Binding a patch crowded with carboxylates is a difficult chemical problem: these groups are well solvated, and a binder has to compensate for the water it displaces. The target here was the biotin carboxyl carrier protein subunit of a bacterial acetyl-CoA carboxylase, at a site whose strands and loops are rich in glutamate and aspartate. None of these binders was made or assayed; all structures and outcomes were computed.

Target sequence: MQEVKATMAGSVWKITVKPGEVVEEDQDIVILESMKMEIPIGAEDDGTVKEIKVAEGDFVNEGDVIAIIE

Starting antibody Fv: VH: EVQLQQSGADLVKPGASVKLSCTASGFTLSKSFIHWVKQRPEQGLEWIGRIKTKTGKIKYDPKFQGKATITTDTSSNTAYLQLSSLTSEDTAVYYCASTYYIDGKKNVYWGQGTSVTVSS VL: DIQMTQSPASLSASVGETVTITCRASGNIKGWFAWYQQKQGKSPQLLVYSASNLADGVPSRFSGSGSGTQYSLKINSLQPEDFGSYYCQHYLNNLVTFGGGTKLEIK

Folding the sequences together gives this model.
Amino acid sequence: MQEVKATMAGSVWKITVKPGEVVEEDQDIVILESMKMEIPIGAEDDGTVKEIKVAEGDFVNEGDVIAIIE
Amino acid sequence: EVQLQQSGADLVKPGASVKLSCTASGFTLSKSFIHWVKQRPEQGLEWIGRIKTKTGKIKYDPKFQGKATITTDTSSNTAYLQLSSLTSEDTAVYYCASTYYIDGKKNVYWGQGTSVTVSS
Amino acid sequence: DIQMTQSPASLSASVGETVTITCRASGNIKGWFAWYQQKQGKSPQLLVYSASNLADGVPSRFSGSGSGTQYSLKINSLQPEDFGSYYCQHYLNNLVTFGGGTKLEIK
């Protein structure tokens, strides 16, 4: 089980996967927007998306859990 | 512009070794996976293996264990495929390919291929 | 080892037809599946990943589907530029295997 965490504070710009989808290492899960920059947050290892804990438009802090991959 | 430039065609003798190169421009290999793929004349694609360039972690198809050696040189932004103990079955075009994501969508960039001919 | 059995090996069709190419895996690959197109003399190009996600720039007349051991690529309203070879691929457990390929020729 893998927790995907925000690497910096920002707003959730895009969620690029859905629950049940298979993802590979480094595949983007969420794209954050911070100071007009797009910051991809990717999977650390292969897995299947169990849960997306955020919605587009949400604000997140560094370290917040965005998704669960198993 | 993202490009993978592969080394030129090789004509080699049975039993020899060859080392093929794949140089990236427009991006840094340190953030990508590099795959090597074999295609014999008028045949399908065969995966040889891949390397995660950031960690050096490699996986091979079992058929290529002992035949293929994948390496990288980050200072020259280049990946290599070495093939040993060459036989006529190694005559093929060899592709390198890089995978990464843009805007959450998977992209795969392919080199142009390197032809290797093994002849006696 | 998971083997990929792709069918048909060759296919002739007219512009405007709908064609389907299929791929069977010897074991459950759980949607870790892609389709590639290769035109003669060119490098392969990604069409579909994760079984049903279209790669960027791929026309919507292409669609991938399937789960478990059975996967398909459908091309609606076939165009002249669609001829070439098609390969299925699994990438389960960081291992990759291609299917044997399908040559699609336009009548």

Binder residues carry H: for the heavy chain or L: for the light chain, and target residues have no prefix. Numbering is sequential along each chain and follows no antibody scheme.

In the starting model, H:Lys52 formed salt bridges with Glu25 and Asp26, and H:Lys106 with Glu24. Among the aromatics, H:Phe33 rested on Glu25, H:Tyr101 on Glu24 and Gln27, and L:Trp32 on Val22, Val23, Glu24, Asp46 and Gly47.

## Design 1

H:Y101R/H:D103V ranked worse than the start. In CDR-H3, H:Tyr101 had hydrogen-bonded to Glu24 and Gln27, while H:Asp103 sat near the like charge of Glu38. Adding a cation and removing an anion looked suited to an acidic site, but the variant could not be placed reliably. Losing the ring may have outweighed any electrostatic gain.

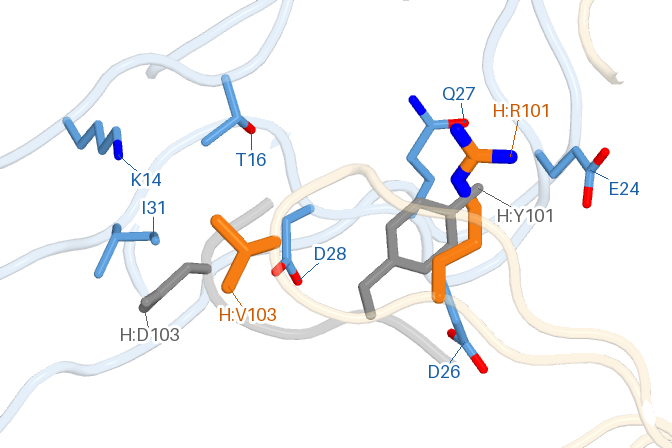
H:Y101R/H:D103V near Glu24, Gln27 and Asp28, with old side chains in gray, new ones in orange and target residues in blue. The close-ups each come from a single predicted structure, whose polar contacts are dashed; the description keeps to bonds found in a majority of the models.

## Design 2

H:K54S/H:Y101F was a poorer predicted binder than the start. H:Lys54 had no lasting target contact, and phenylalanine lacks the hydroxyl with which tyrosine forms hydrogen bonds. With the binding geometry uncertain, neither edit could be singled out.

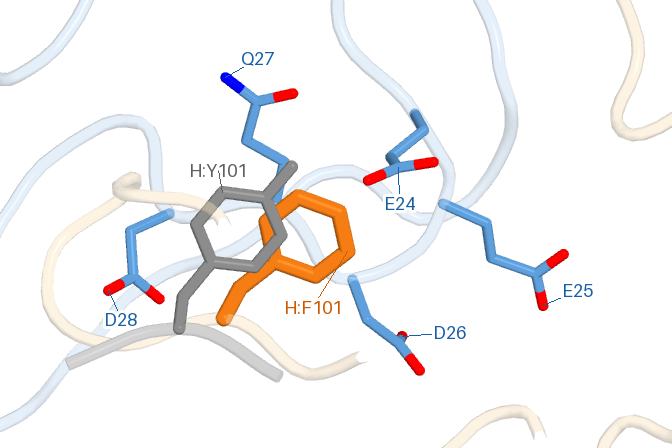
H:Y101F overlaid on the earlier pose, beside Glu24 and Gln27.

## Design 3

For L:G31E/L:Y49F the predicted effect was negative, so the start remained the best design so far. L:Gly31 in CDR-L1 had only grazed Val22, as framework residue L:Tyr49 had Gln27. No dependable pose emerged, though another carboxylate may have been unwelcome near this surface.

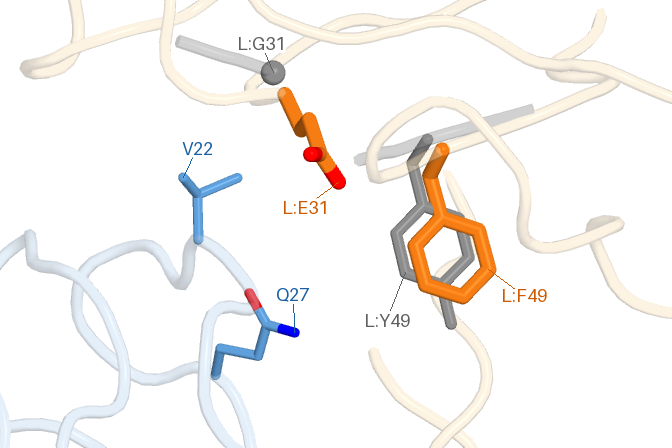
L:G31E/L:Y49F overlaid on the earlier pose, with Val22 and Gln27.

## Design 4

H:Y101F/L:W32Y was predicted to improve binding and became the best design so far. H:Phe101 still lay against Glu24 and Gln27, without the hydrogen bonds. L:Tyr32 covered less than tryptophan had, packing against Val22 and Asp46, but hydrogen-bonded to the backbone of Val23 and Gly47. Elsewhere, H:Lys106 gained packing with Glu24, and L:Ser50 lost its bond to the Val22 backbone.

Backbone groups make useful anchors because they move less than side chains. The new tyrosine bonds plausibly drove the gain, although that edit was not tested alone.

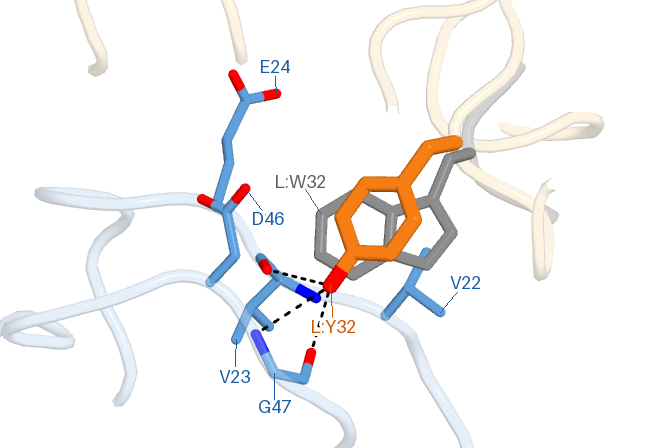
L:W32Y among Val22, Val23, Glu24, Asp46 and Gly47.

## Design 5

H:F101M/H:G104S ranked far worse than design 4 and had no convincing pose. Flexible methionine replaced the flat ring over Glu24 and Gln27. H:Gly104 had bonded to Asp28 through its backbone, and adding a side chain may have distorted that stretch of CDR-H3.

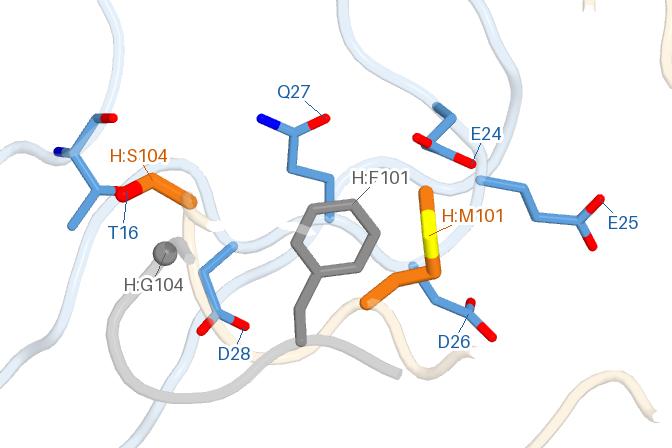
H:F101M/H:G104S overlaid on the earlier pose, near Glu24, Gln27 and Asp28.

## Design 6

H:F101L/H:D103S was predicted to destabilize the complex greatly. Despite neighboring Glu38, H:Asp103 had packed against Ile31 and made a backbone hydrogen bond to Asp28 in design 4. Leucine preserved the hydrophobicity of H:Phe101 but not its shape. Either change could have unsettled the loop; the new geometry was too uncertain to tell.

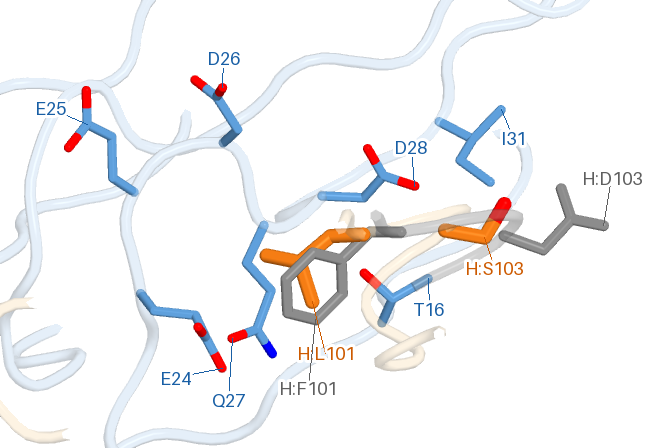
H:F101L/H:D103S overlaid on the earlier pose, near Glu24, Gln27, Asp28 and Ile31.

## Design 7

The predicted effect of H:K106Y/L:Y32M was strongly negative. The edits removed both the charge that paired H:Lys106 with Glu24 and the hydroxyl that tied L:Tyr32 to the target backbone. The variant had no well-defined placement, perhaps because it had lost polar anchors on both chains.

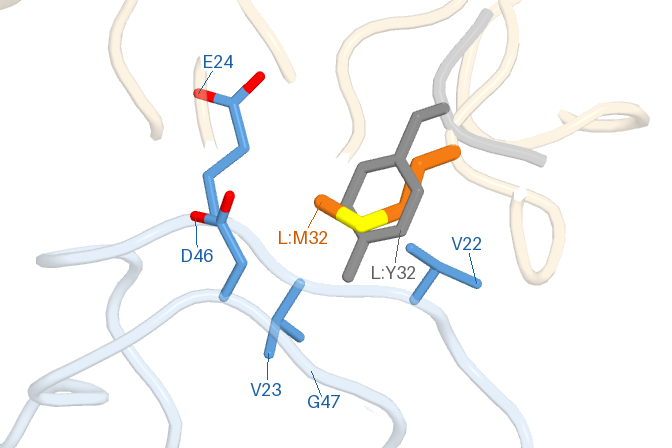
L:Y32M with Val22, Val23, Glu24, Asp46 and Gly47.

## Design 8

H:T53V/H:N107I ranked better than design 4, and both edits were carried forward. Neither position, in CDR-H2 and CDR-H3 respectively, made a persistent target contact before or after, so contacts did not explain the gain. The more hydrophobic side chains might have helped organize their loops.

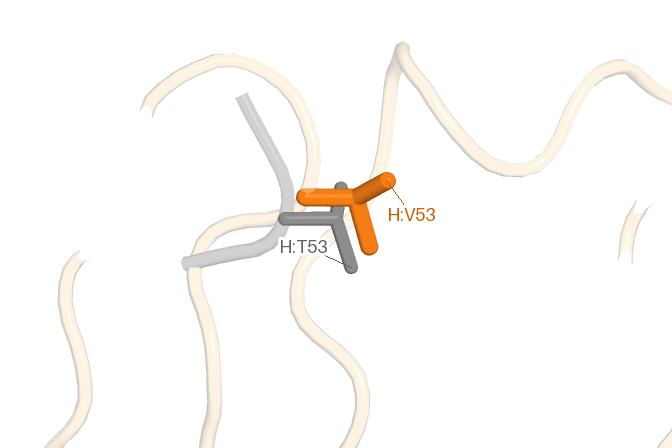
H:T53V, with no target residue close enough to draw.

## Design 9

H:F101H/L:Y91V was a far poorer predicted binder than design 8. Both H:Phe101 and the CDR-L3 residue L:Tyr91 had pressed against Glu24, whose methylene groups offer nonpolar surface despite its charged tip. A more polar histidine and a shorter valine probably covered it less well, though no trustworthy pose confirmed this.

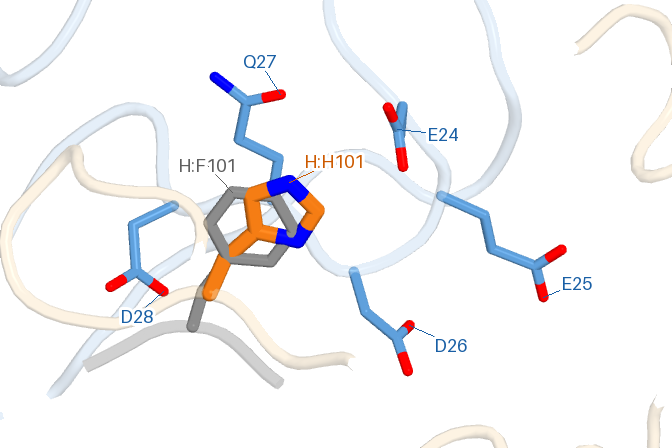
H:F101H beside the target segment from Glu24 to Asp28.

## Design 10

H:F33S/H:G104A was predicted to impair binding severely. The binder adopted a different pose, in which H:Ser33 in CDR-H1 offered nothing in place of the ring's contact with Glu25. H:Ala104 merely brushed Asp26, whereas glycine had bonded to Asp28. Lost packing, a crowded loop or both may have been responsible.

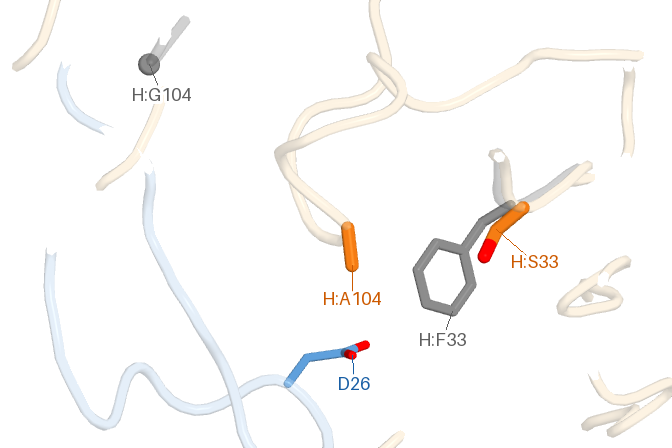
H:F33S/H:G104A near Asp26, with the old binder overlaid on the new pose.

## Design 11

H:F101Y/L:G31N ranked worse than design 8. The restored tyrosine hydrogen-bonded to Glu24, while L:Asn31 lost glycine's faint contact with Val22. As the pose shifted, L:Asn93 gained a backbone hydrogen bond to Asp46, but H:Phe33 left Glu25, H:Lys52 lost its bridge to Asp26, and H:Asp103 its bond to Asp28. The new bonds apparently did not repay those losses.

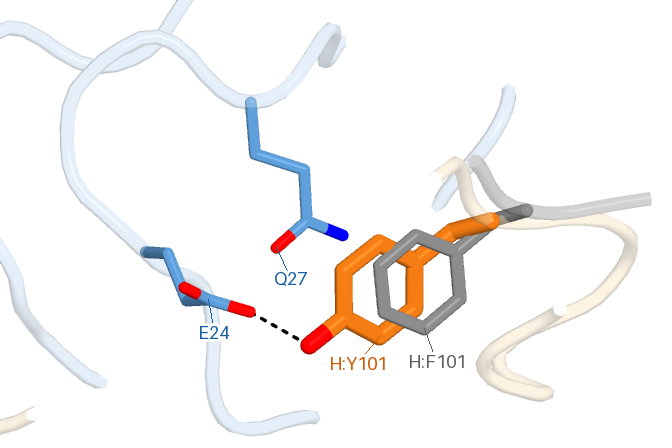
H:F101Y by Glu24 and Gln27, with the old binder overlaid on the new pose.

## Design 12

H:G104R/L:N53R had a large negative predicted effect. H:Gly104 had bonded to Asp28, and L:Asn53 in CDR-L2 to Glu21; the arginine variant could not be positioned with confidence. Serine, alanine and arginine in place of H:Gly104 had now all accompanied large losses, suggesting a need for glycine's size or flexibility, though each came with another edit.

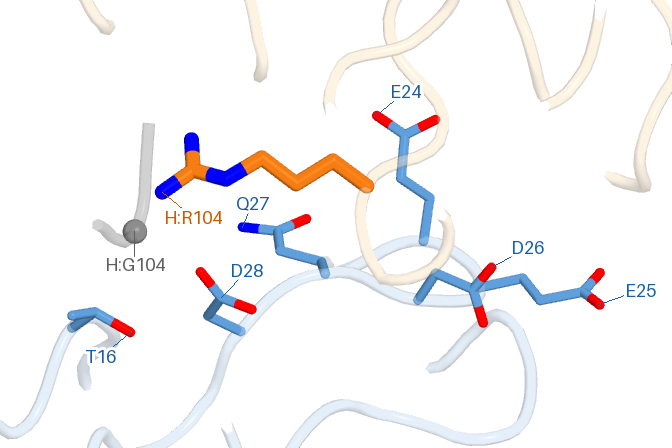
H:G104R overlaid on the earlier pose, near Thr16 and Glu24 through Asp28.

## Design 13

H:K54S/L:N94G was predicted to stabilize the complex and replaced design 8 as the best design so far. H:Ser54 just reached Pro40, and L:Gly94 skimmed Glu25 and Asp46 as asparagine had. The larger change was a shift in pose: H:Phe33 moved from Glu25 onto Asp26 and Gln27, H:Arg50 gained a salt bridge to Asp26, and H:Lys52 released Glu25.

Smaller side chains at the rim may have allowed this reseating. H:K54S had also been part of the poorer design 2, a reminder that a pair's outcome says little about either edit alone.

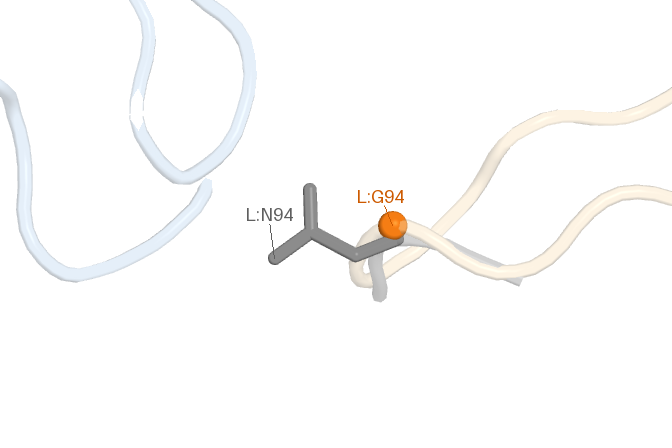
L:N94G, with the old binder overlaid on the new pose and no target residue near enough to draw.

## Design 14

H:F33R/H:K57Y ranked far worse than design 13. H:Arg33 traded packing against Asp26 and Gln27 for salt bridges to Glu25 and Asp26, while H:Tyr57 lost lysine's packing and salt bridge with Asp26. In the shifted pose, H:Lys52 switched from Asp28 to Glu25 and Asp26, and H:Arg50 and H:Lys59 lost their bridges. The new arginine may have competed for carboxylates that CDR-H2 already served.

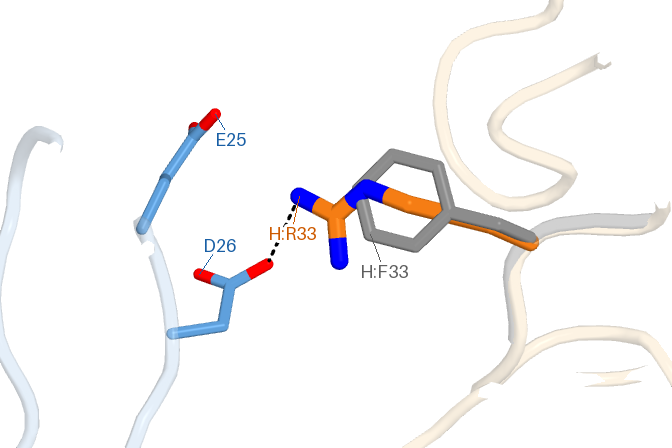
H:F33R by Glu25 and Asp26, with the old binder overlaid on the new pose.

## Design 15

H:F101Y/L:Y91F was a much poorer predicted binder. H:Tyr101 hydrogen-bonded to Glu24 but no longer packed against it, and L:Phe91 extended its packing from Glu24 to Val23 and Asp46. Despite other heavy-chain gains, H:Lys106 lost its salt bridge to Glu24 and L:Tyr32 its bond to Val23. Those polar anchors probably mattered more than the added contacts.

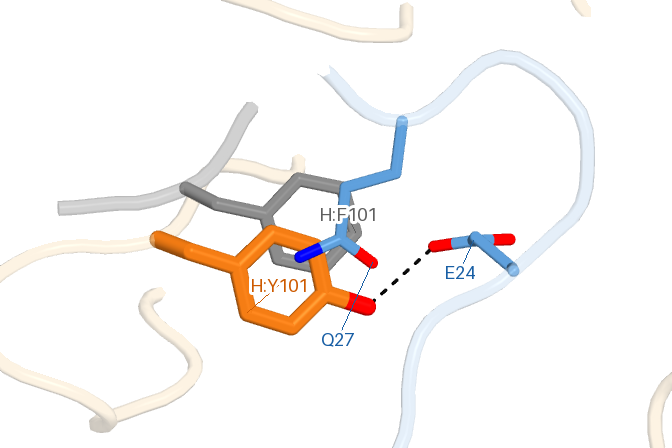
H:F101Y alongside Glu24 and Gln27.

## Design 16

The predicted effect of L:N93S/L:V96W was positive relative to design 13, making it the best design so far. In CDR-L3, L:Ser93 kept the backbone hydrogen bond to Asp46, and L:Trp96, like the valine before it, had no consistent target contact. H:Lys52, however, gained packing against Asp26 and a hydrogen bond to its backbone. The benefit may have been indirect, perhaps through altered packing between the antibody chains.

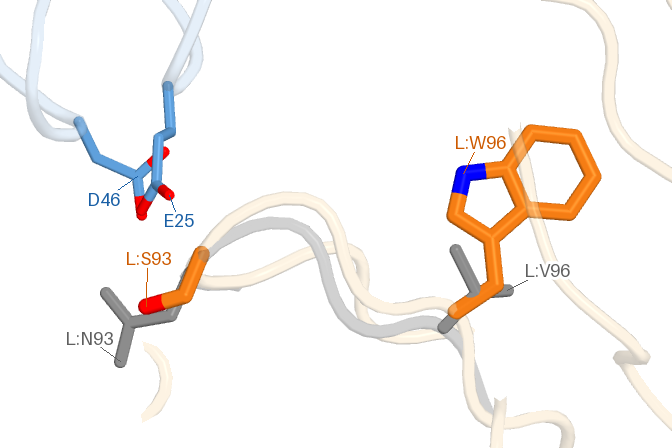
L:N93S/L:V96W with Glu25 and Asp46.

## Design 17

H:L29I/L:N53I ranked about level with design 16 and was not kept. Neither position engaged the target before or after. L:Asn53 no longer had its early bond to Glu21, so there was presumably little to lose.

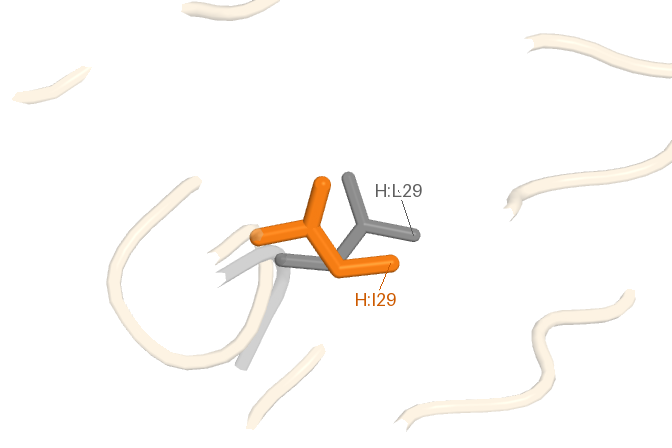
H:L29I, with no target residue within drawing range.

## Design 18

For H:Y100D/L:N53I the predicted effect was roughly neutral, and the edits were left behind. Neither site held a stable target contact in either form, although H:Lys52 lost its packing and hydrogen bond with Asp26. The extra carboxylate was tolerated, possibly because it stayed clear of the target.

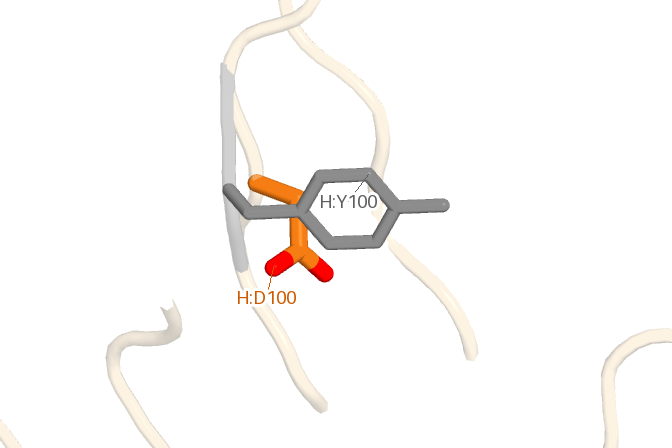
H:Y100D, with no target residue close enough to show.

## The final design

Design 16 was the best overall, ranking far better than the start with a confidently predicted interface. It carried H:T53V/H:K54S/H:Y101F/H:N107I and L:W32Y/L:N93S/L:N94G/L:V96W.

Final sequence: VH: EVQLQQSGADLVKPGASVKLSCTASGFTLSKSFIHWVKQRPEQGLEWIGRIKVSTGKIKYDPKFQGKATITTDTSSNTAYLQLSSLTSEDTAVYYCASTYFIDGKKIVYWGQGTSVTVSS VL: DIQMTQSPASLSASVGETVTITCRASGNIKGYFAWYQQKQGKSPQLLVYSASNLADGVPSRFSGSGSGTQYSLKINSLQPEDFGSYYCQHYLSGLWTFGGGTKLEIK

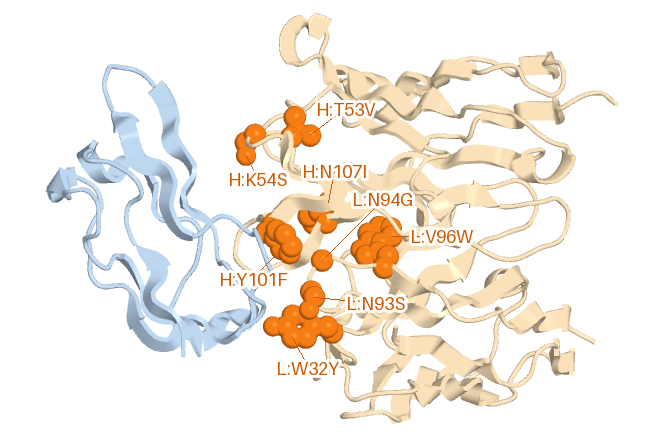
The whole final complex, with the target in pale blue, the binder in pale orange and side chains that differ from the start as orange spheres.

The predictions favored cations matched to particular carboxylates: H:Arg50 with Asp26, H:Lys52 with Asp28, H:Lys57 with Glu25 and Asp26, H:Lys59 with Glu25, and H:Lys106 with Glu24. Among these they favored aromatic rings, with H:Phe33 against Asp26 and Gln27, H:Phe101 against Glu24 and Gln27, and L:Tyr91 against Glu24. L:Tyr32 supplied both a ring and a hydroxyl that reached the backbone of Val23 and Gly47, while L:Ser93 held Asp46 through a backbone bond. Small residues appeared to suit H:Gly104, H:Ser54 and L:Gly94.

Because the edits came in pairs, these preferences remained inferences. On that evidence, the predictions argued against replacing H:Phe101, even with tyrosine, enlarging H:Gly104, removing the paired lysines, or trading an interface ring for arginine simply because the target is acidic.